Scientist: A phenylalanine on one of the target's strands offers the only aromatic ring under this nanobody's CDR1 and CDR2. The target is a putative Se/S carrier protein-like domain-containing protein from Chloroflexota, and both chains are numbered sequentially, without an antibody scheme.

Target: MKEFVLLVYTSSHAIGIEKKLKNLGVPCKLSSIPRNLSSDCGICVRFDEIGLKTVEDLVKTLPFDIQEIVALES

Starting nanobody: QVQLQESGGGLVQAGGSLTLSCAVSGLTSNILTLGWFRQAPGKEREFVAAIVWLTGSTYYTDSVKGRFTISRDNAKNTVFLQMNSLKPEDTAVYYCAASKYLVQRTLGDESKYDYWGQGTQVTVSS

Co-folded model of the target and the binder:
Amino acid sequence: MKEFVLLVYTSSHAIGIEKKLKNLGVPCKLSSIPRNLSSDCGICVRFDEIGLKTVEDLVKTLPFDIQEIVALES
Amino acid sequence: QVQLQESGGGLVQAGGSLTLSCAVSGLTSNILTLGWFRQAPGKEREFVAAIVWLTGSTYYTDSVKGRFTISRDNAKNTVFLQMNSLKPEDTAVYYCAASKYLVQRTLGDESKYDYWGQGTQVTVSS
Repeated sequence: MKEFVLLVYTSSHAIGIEKKLKNLGVPCKLSSIPRNLSSDCGICVRFDEIGLKTVEDLVKTLPFDIQEIVALES
Repeated sequence: QVQLQESGGGLVQAGGSLTLSCAVSGLTSNILTLGWFRQAPGKEREFVAAIVWLTGSTYYTDSVKGRFTISRDNAKNTVFLQMNSLKPEDTAVYYCAASKYLVQRTLGDESKYDYWGQGTQVTVSS
């Protein structure tokens, strides 16, 4: 199953996004930034391919900007 | 490695249509987004359209909305750009590009695209 991280500018953004995704029934968790990536914030939201469309749609509705959505290397 | 090869460029009259193709080989990696950029004579390269290959979501620059359609052939690892109602200002070299990012916020940021084709010329005469 392919996995992704949503990178954010602040930790409060990551926490809020995780909460919204969990309320929508999307399996996700807060995680440290994968070693081969960099971010303005030390945590990200990790999720899998099943959640990708829901995450994509959620990001469009947020009142703040996210940094990136990135596929993880296997 | 990922290799991209554009085809389908040519000369067409204003109001006409043209379909570009981008054949993608070696796509066993983390590629999330395939897109089209264009560069007109004397101008900077600009974003045209993108598709997220896993979700099918599409994105377009404002000047092409309603006229251009990006799509993917599920069986052939090929991305298409259907260009309708072509205008002289659409004249450019069109490049296919691939990114490991879902580039929704950075659609025009060329540094997010890891792989590029060599380009195909589209010329729209008046």

Colleague: That ring is the target's F4. The structures and binding effects we discuss are computed, not measured, and may be mistaken.

Scientist: Is the nanobody with S29A and Y59S a stronger or weaker binder than the starting design?

Colleague: Weaker, by prediction. The binder's S29 in CDR1 hydrogen-bonds through backbone to the target's K2, while Y59 in CDR2 hydrogen-bonds to the target's E56 and lies against K60. Alanine keeps the backbone, but serine lacks tyrosine's reach, so I suspect Y59S, though the pair can't be separated. The variant has no reliable pose to inspect.

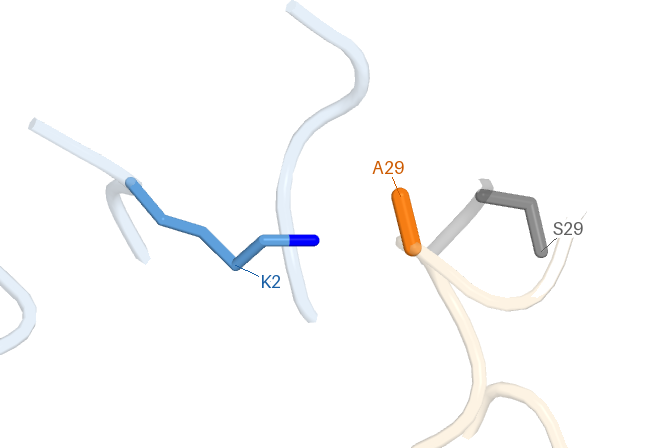
S29A near the target's K2, with the old side chain gray, the new one orange and target residues blue. In every panel, a dashed line is a polar contact in that particular model; some don't hold up in repeat predictions, and the text doesn't count them.

Scientist: How does R105I, in CDR3, affect affinity?

Colleague: Predicted affinity decreases. R105 rests against the target's D65 and forms a salt bridge with it. Isoleucine is shorter and uncharged, which probably leaves that carboxylate without a partner, and the binder's placement becomes uncertain.

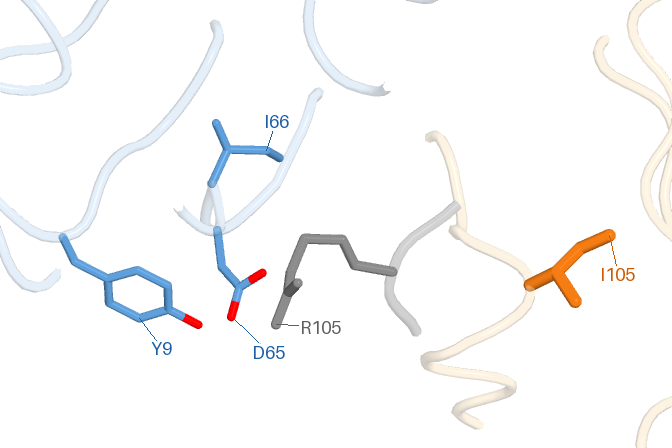
R105I laid onto the earlier pose, with the target's Y9, D65 and I66.

Scientist: Is L32F with S57L an upgrade?

Colleague: No, a predicted downgrade. L32 in CDR1 sits against the target's F4, and S57 in CDR2 hydrogen-bonds to the target's K53 and E56. A larger ring might crowd the first site, and leucine has no hydroxyl for the second. Either could explain why no convincing complex emerges.

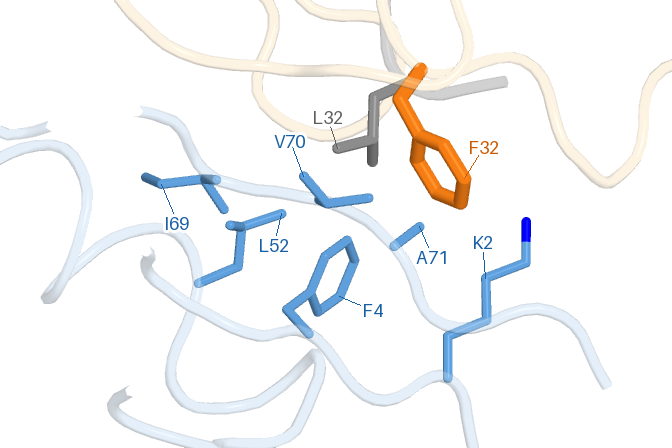
L32F among the target's F4, L52, I69 and V70.

Scientist: Would ordering R105K give me a better binder than I have now?

Colleague: No, an equivalent one is expected. Lysine keeps both the close contact and the salt bridge with the target's D65, and the binder's V103 also meets the target's Q67. Set beside isoleucine, this suggests that a long, positive side chain matters more than arginine itself. The starting design stays.

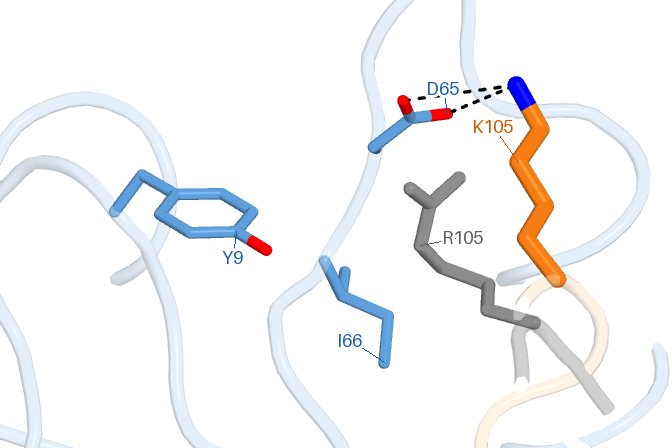
R105K beside the target's Y9, D65 and I66.

Scientist: Can you tell me whether V52P with L54D improves or worsens binding?

Colleague: The prediction is that it worsens it. Both are in CDR2, where V52 only grazes the target's E56 and L54 nestles against the target's F4, E49 and L52. Aspartate would put a negative charge beside two hydrophobic residues and a glutamate, while proline could distort the loop. No dependable pose remains to tell those explanations apart.

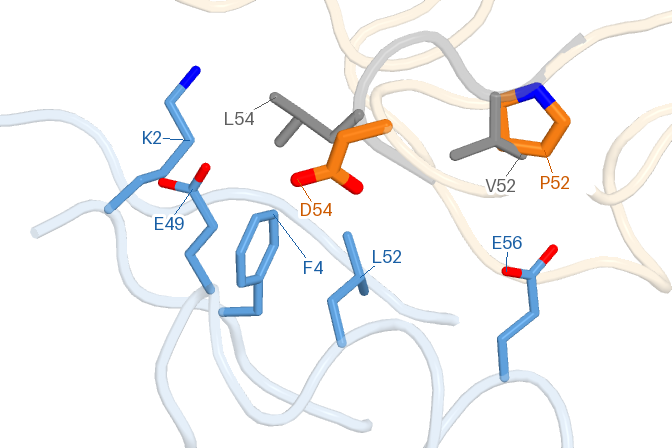
V52P and L54D laid onto the earlier pose, with the target's F4, E49, L52 and E56.

Scientist: Is the K100W variant stronger or weaker than the best design so far?

Colleague: It is predicted to be weaker. K100 in CDR3 makes only glancing contact with the target's I69, V70 and A71, and the tryptophan version finds no settled position. Such light contacts don't explain the loss, although a rigid double ring may fit poorly where a flexible lysine does.

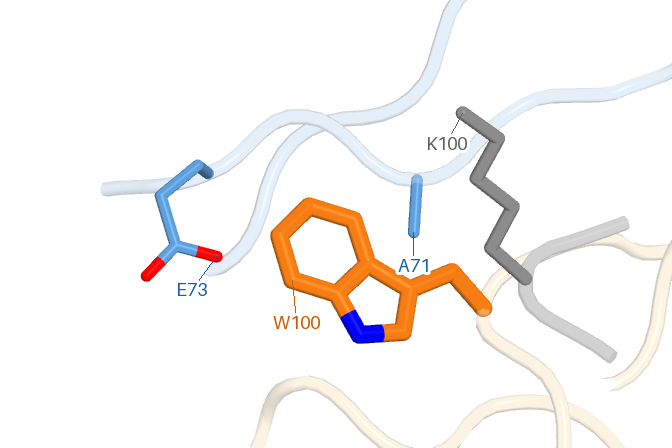
K100W near the target's A71 and E73.

Scientist: What does Y101F do to affinity?

Colleague: It has no discernible predicted effect. The CDR3 ring lies against the target's E68 and V70 with or without its hydroxyl, so that group seems dispensable. The binder's N30 gains a hydrogen bond to the target's E73, but with no overall gain we keep tyrosine.

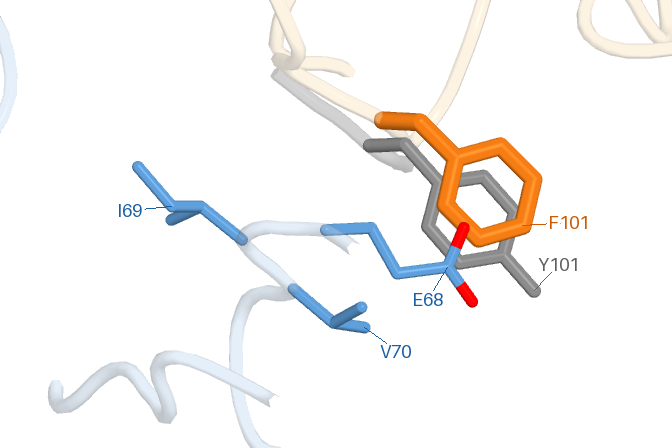
Y101F against the target's E68, I69 and V70.

Scientist: Is S57R an upgrade?

Colleague: No, it is modelled as a downgrade. Serine's small hydroxyl bonds to both K53 and E56 on the target's helix. Arginine could in principle pair with the glutamate, but it yields no trustworthy pose. I infer that it is too long for the spot, or too close to the lysine's positive charge.

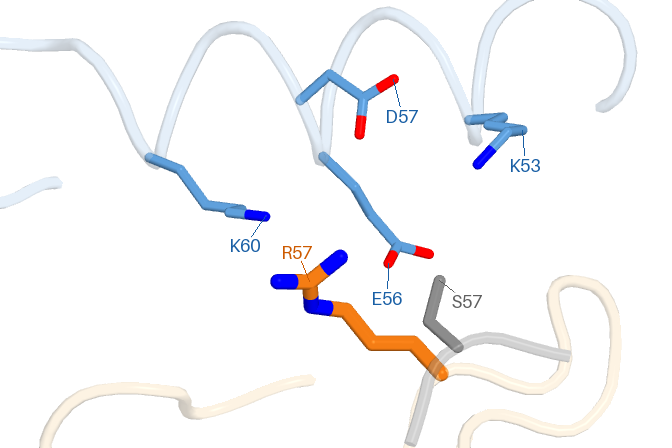
S57R beside the target's K53, E56, D57 and K60.

Scientist: Would ordering L32H with R105E get me a better binder?

Colleague: No, a worse one, going by the prediction. Histidine puts a polar ring where leucine meets the target's F4, and glutamate turns the salt bridge with the target's D65 into a meeting of like charges. Both look unfavorable, and with the pose unresolved I can't divide the blame.

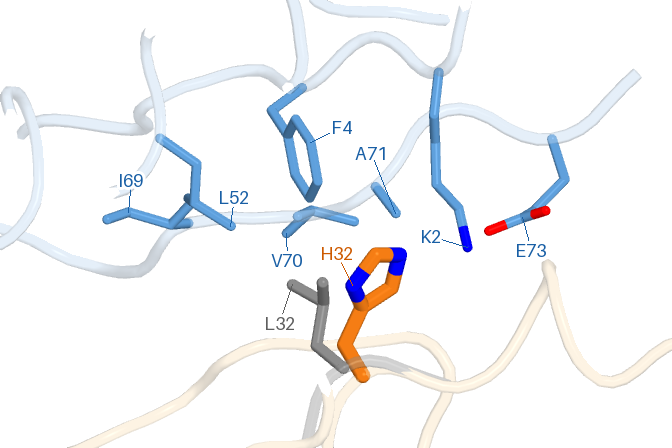
L32H among the target's F4, L52, I69 and A71.

Scientist: Does N30Y with T55E improve or worsen binding?

Colleague: It worsens predicted binding. N30 in CDR1 touches the target's E73. T55 in CDR2 leans on the target's L52 and K53 and hydrogen-bonds to E56. Glutamate could repel E56, and tyrosine may be too bulky beside E73, but the variant doesn't settle clearly enough to confirm either idea.

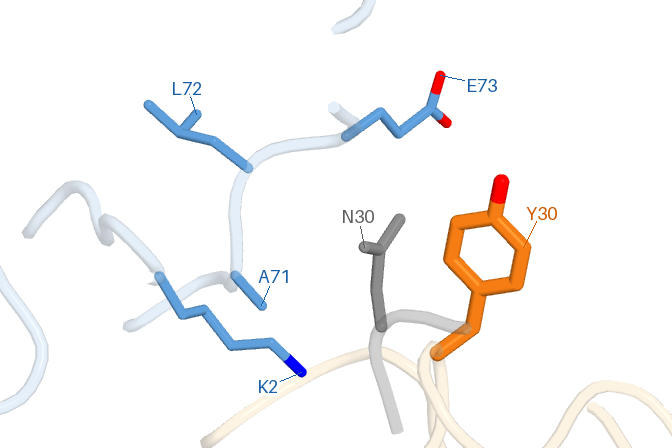
N30Y laid onto the earlier pose, with the target's K2, A71, L72 and E73.

Scientist: Is L32R stronger or weaker than the best design so far?

Colleague: Weaker in the prediction, and here position 32 changes alone. Leucine gives the target's F4 a compact hydrophobic partner, whereas arginine would bring a long, charged side chain that is costly to bury. That plausibly explains the loss of a well-defined pose. We still hold the starting design.

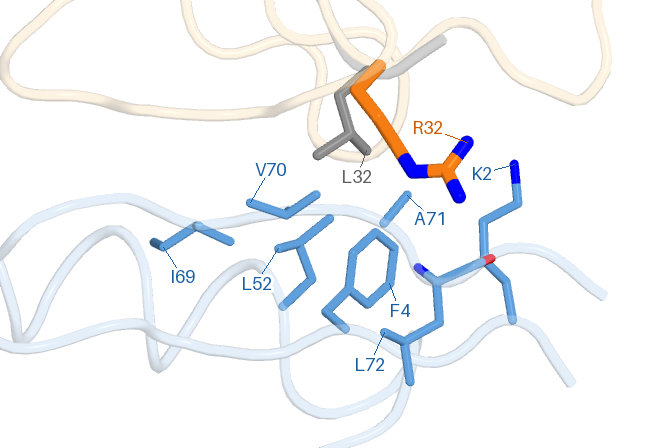
L32R laid onto the earlier pose, with the target's F4, L52, I69 and V70.

Scientist: What is the effect of V103S with K112R on affinity?

Colleague: Predicted affinity increases greatly. Both lie in CDR3. V103 has no lasting contact, but serine hydrogen-bonds to the backbone of the target's Q67 and sits against E68. R112 keeps the salt bridge that lysine makes with the target's E68. In CDR1, S29 trades its backbone bond to the target's K2 for a close contact there and a hydrogen bond to S74, and N30 bonds to the target's E73.

A small hydroxyl suits an exposed stretch of backbone, so S103 is a tempting explanation, but neither mutation appears alone. Both carry forward in the best design so far.

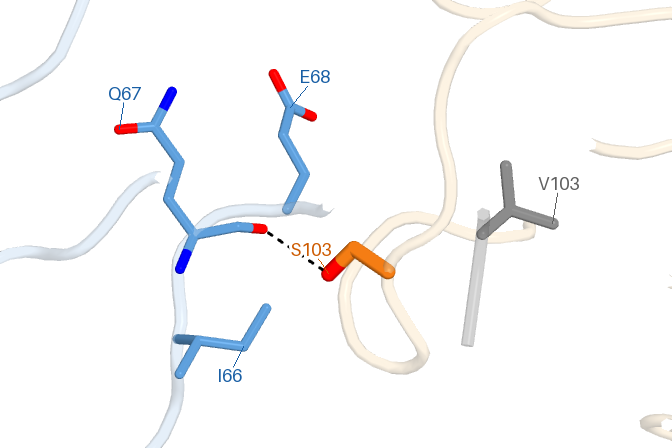
V103S alongside the target's I66, Q67 and E68.

Scientist: On that background, is S57K with R112M an upgrade?

Colleague: No, a large predicted downgrade, with no credible pose. Lysine replaces the serine that bonds to the target's K53 and E56, echoing the unfavorable arginine at that position. Methionine has no charge to sustain the salt bridge with the target's E68. Two polar anchors change at once, and either or both could be responsible.

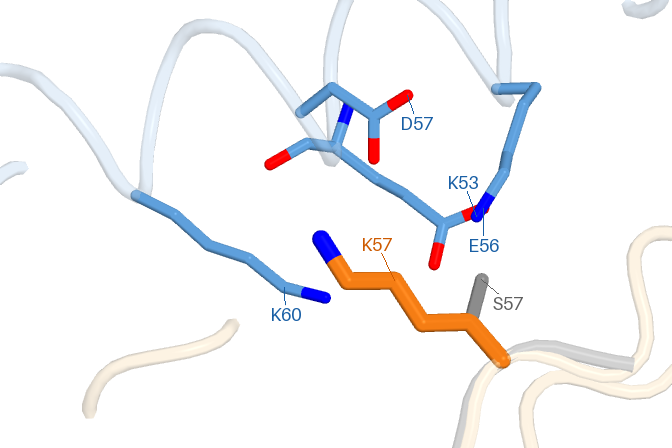
S57K laid onto the earlier pose, with the target's K53, E56, D57 and K60.

Scientist: Would ordering E110L give me a better binder than I have now?

Colleague: Yes, a better binder is predicted. Neither glutamate nor leucine at this CDR3 position makes sustained contact with the target, so the contacts don't explain it. Removing a negative charge might help on approach to an acidic surface, or leucine might steady the loop, but those are guesses. E110L joins V103S and K112R in the best design so far.

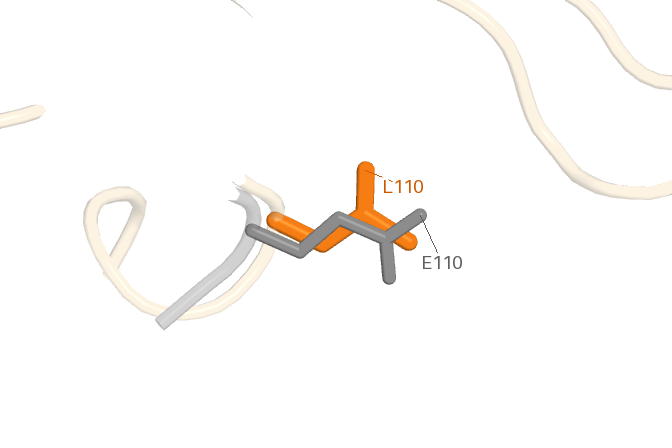
E110L, with no target residue close enough to be drawn.

Scientist: Can you tell me whether N30T with Y101S improves or worsens binding?

Colleague: It worsens it, as modelled. N30 touches the target's A71 and E73 and hydrogen-bonds to E73, while threonine keeps only the touch on E73. S101 stays against the target's E68 and adds a hydrogen bond there, but no longer reaches V70.

The binder's Q104 and R105 gain bonds to the backbone of the target's E56 and L62, respectively. Yet its L32 loses the target's L52, and its V52 and T55 lose their snug fit against the target's E56. The new hydrogen bonds apparently don't compensate, though I can't pin the loss on one mutation.

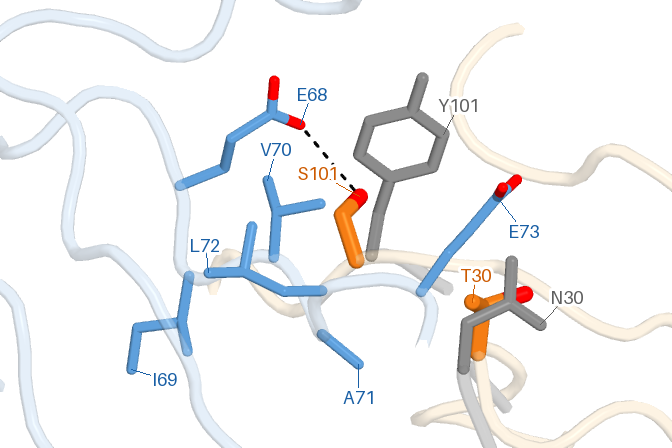
N30T and Y101S along the target's E68, V70, A71 and E73.

Scientist: Is the Y101V variant stronger or weaker than the best design so far?

Colleague: It is expected to be weaker. Valine still touches the target's E68 but misses V70. Q104 again bonds to the backbone of the target's E56, while the binder's N30, L32 and V52 lose close contacts with the target's E73, L52 and E56, respectively. Since phenylalanine is tolerated and both smaller residues lose V70, I infer that a ring is what spans this strand and helps seat the binder.

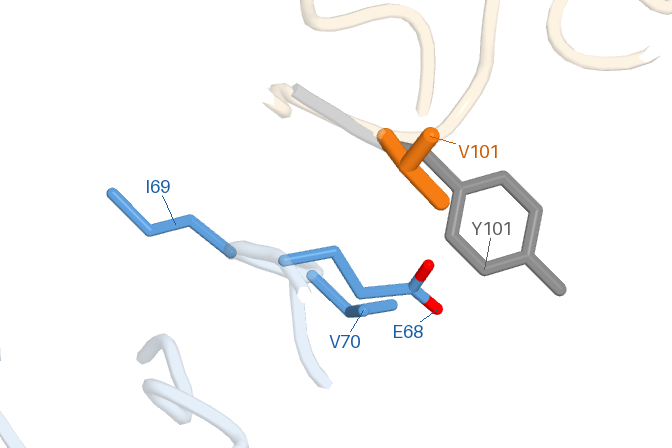
Y101V beside the target's E68, I69 and V70.

Scientist: Which design comes out best overall?

Colleague: The one carrying V103S, E110L and K112R. It is predicted to bind far better than the start, with a confidently modelled interface.

Final nanobody: QVQLQESGGGLVQAGGSLTLSCAVSGLTSNILTLGWFRQAPGKEREFVAAIVWLTGSTYYTDSVKGRFTISRDNAKNTVFLQMNSLKPEDTAVYYCAASKYLSQRTLGDLSRYDYWGQGTQVTVSS

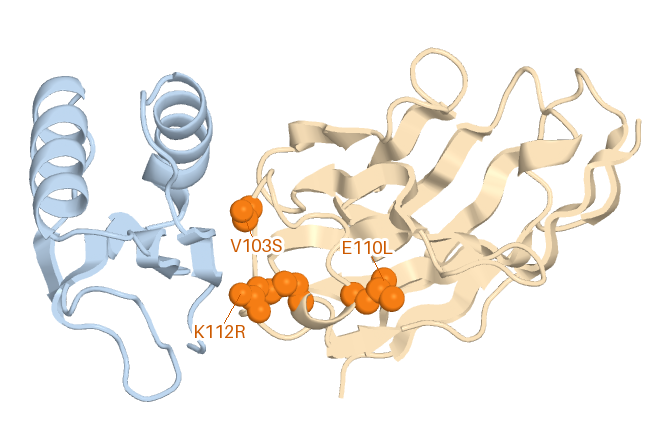
The final complex, with the target pale blue, the binder pale orange and side chains that differ from the start as orange spheres.

Scientist: So what does this target want from a binder?

Colleague: The predictions favor compact hydrophobic residues, the binder's L32 and L54, over the patch around the target's F4 and L52. Against the target's helix, they favor small hydroxyl residues at 55 and 57 to bond with E56 and K53.

Along the target's strand, the binder's K100 and L102 pair backbone to backbone with A71 and I69, and an aromatic ring at 101 covers E68 and V70. The target's D65 calls for arginine or lysine at 105. Serine at 103 and arginine at 112 are favored as a pair, facing the target's Q67 and E68, and leucine at 110 helps without a clear contact.

The predictions argue against charge on the hydrophobic patch, long positive side chains at 57, tryptophan at 100, shrinking the ring at 101, and giving up the positive partners of the target's acidic residues.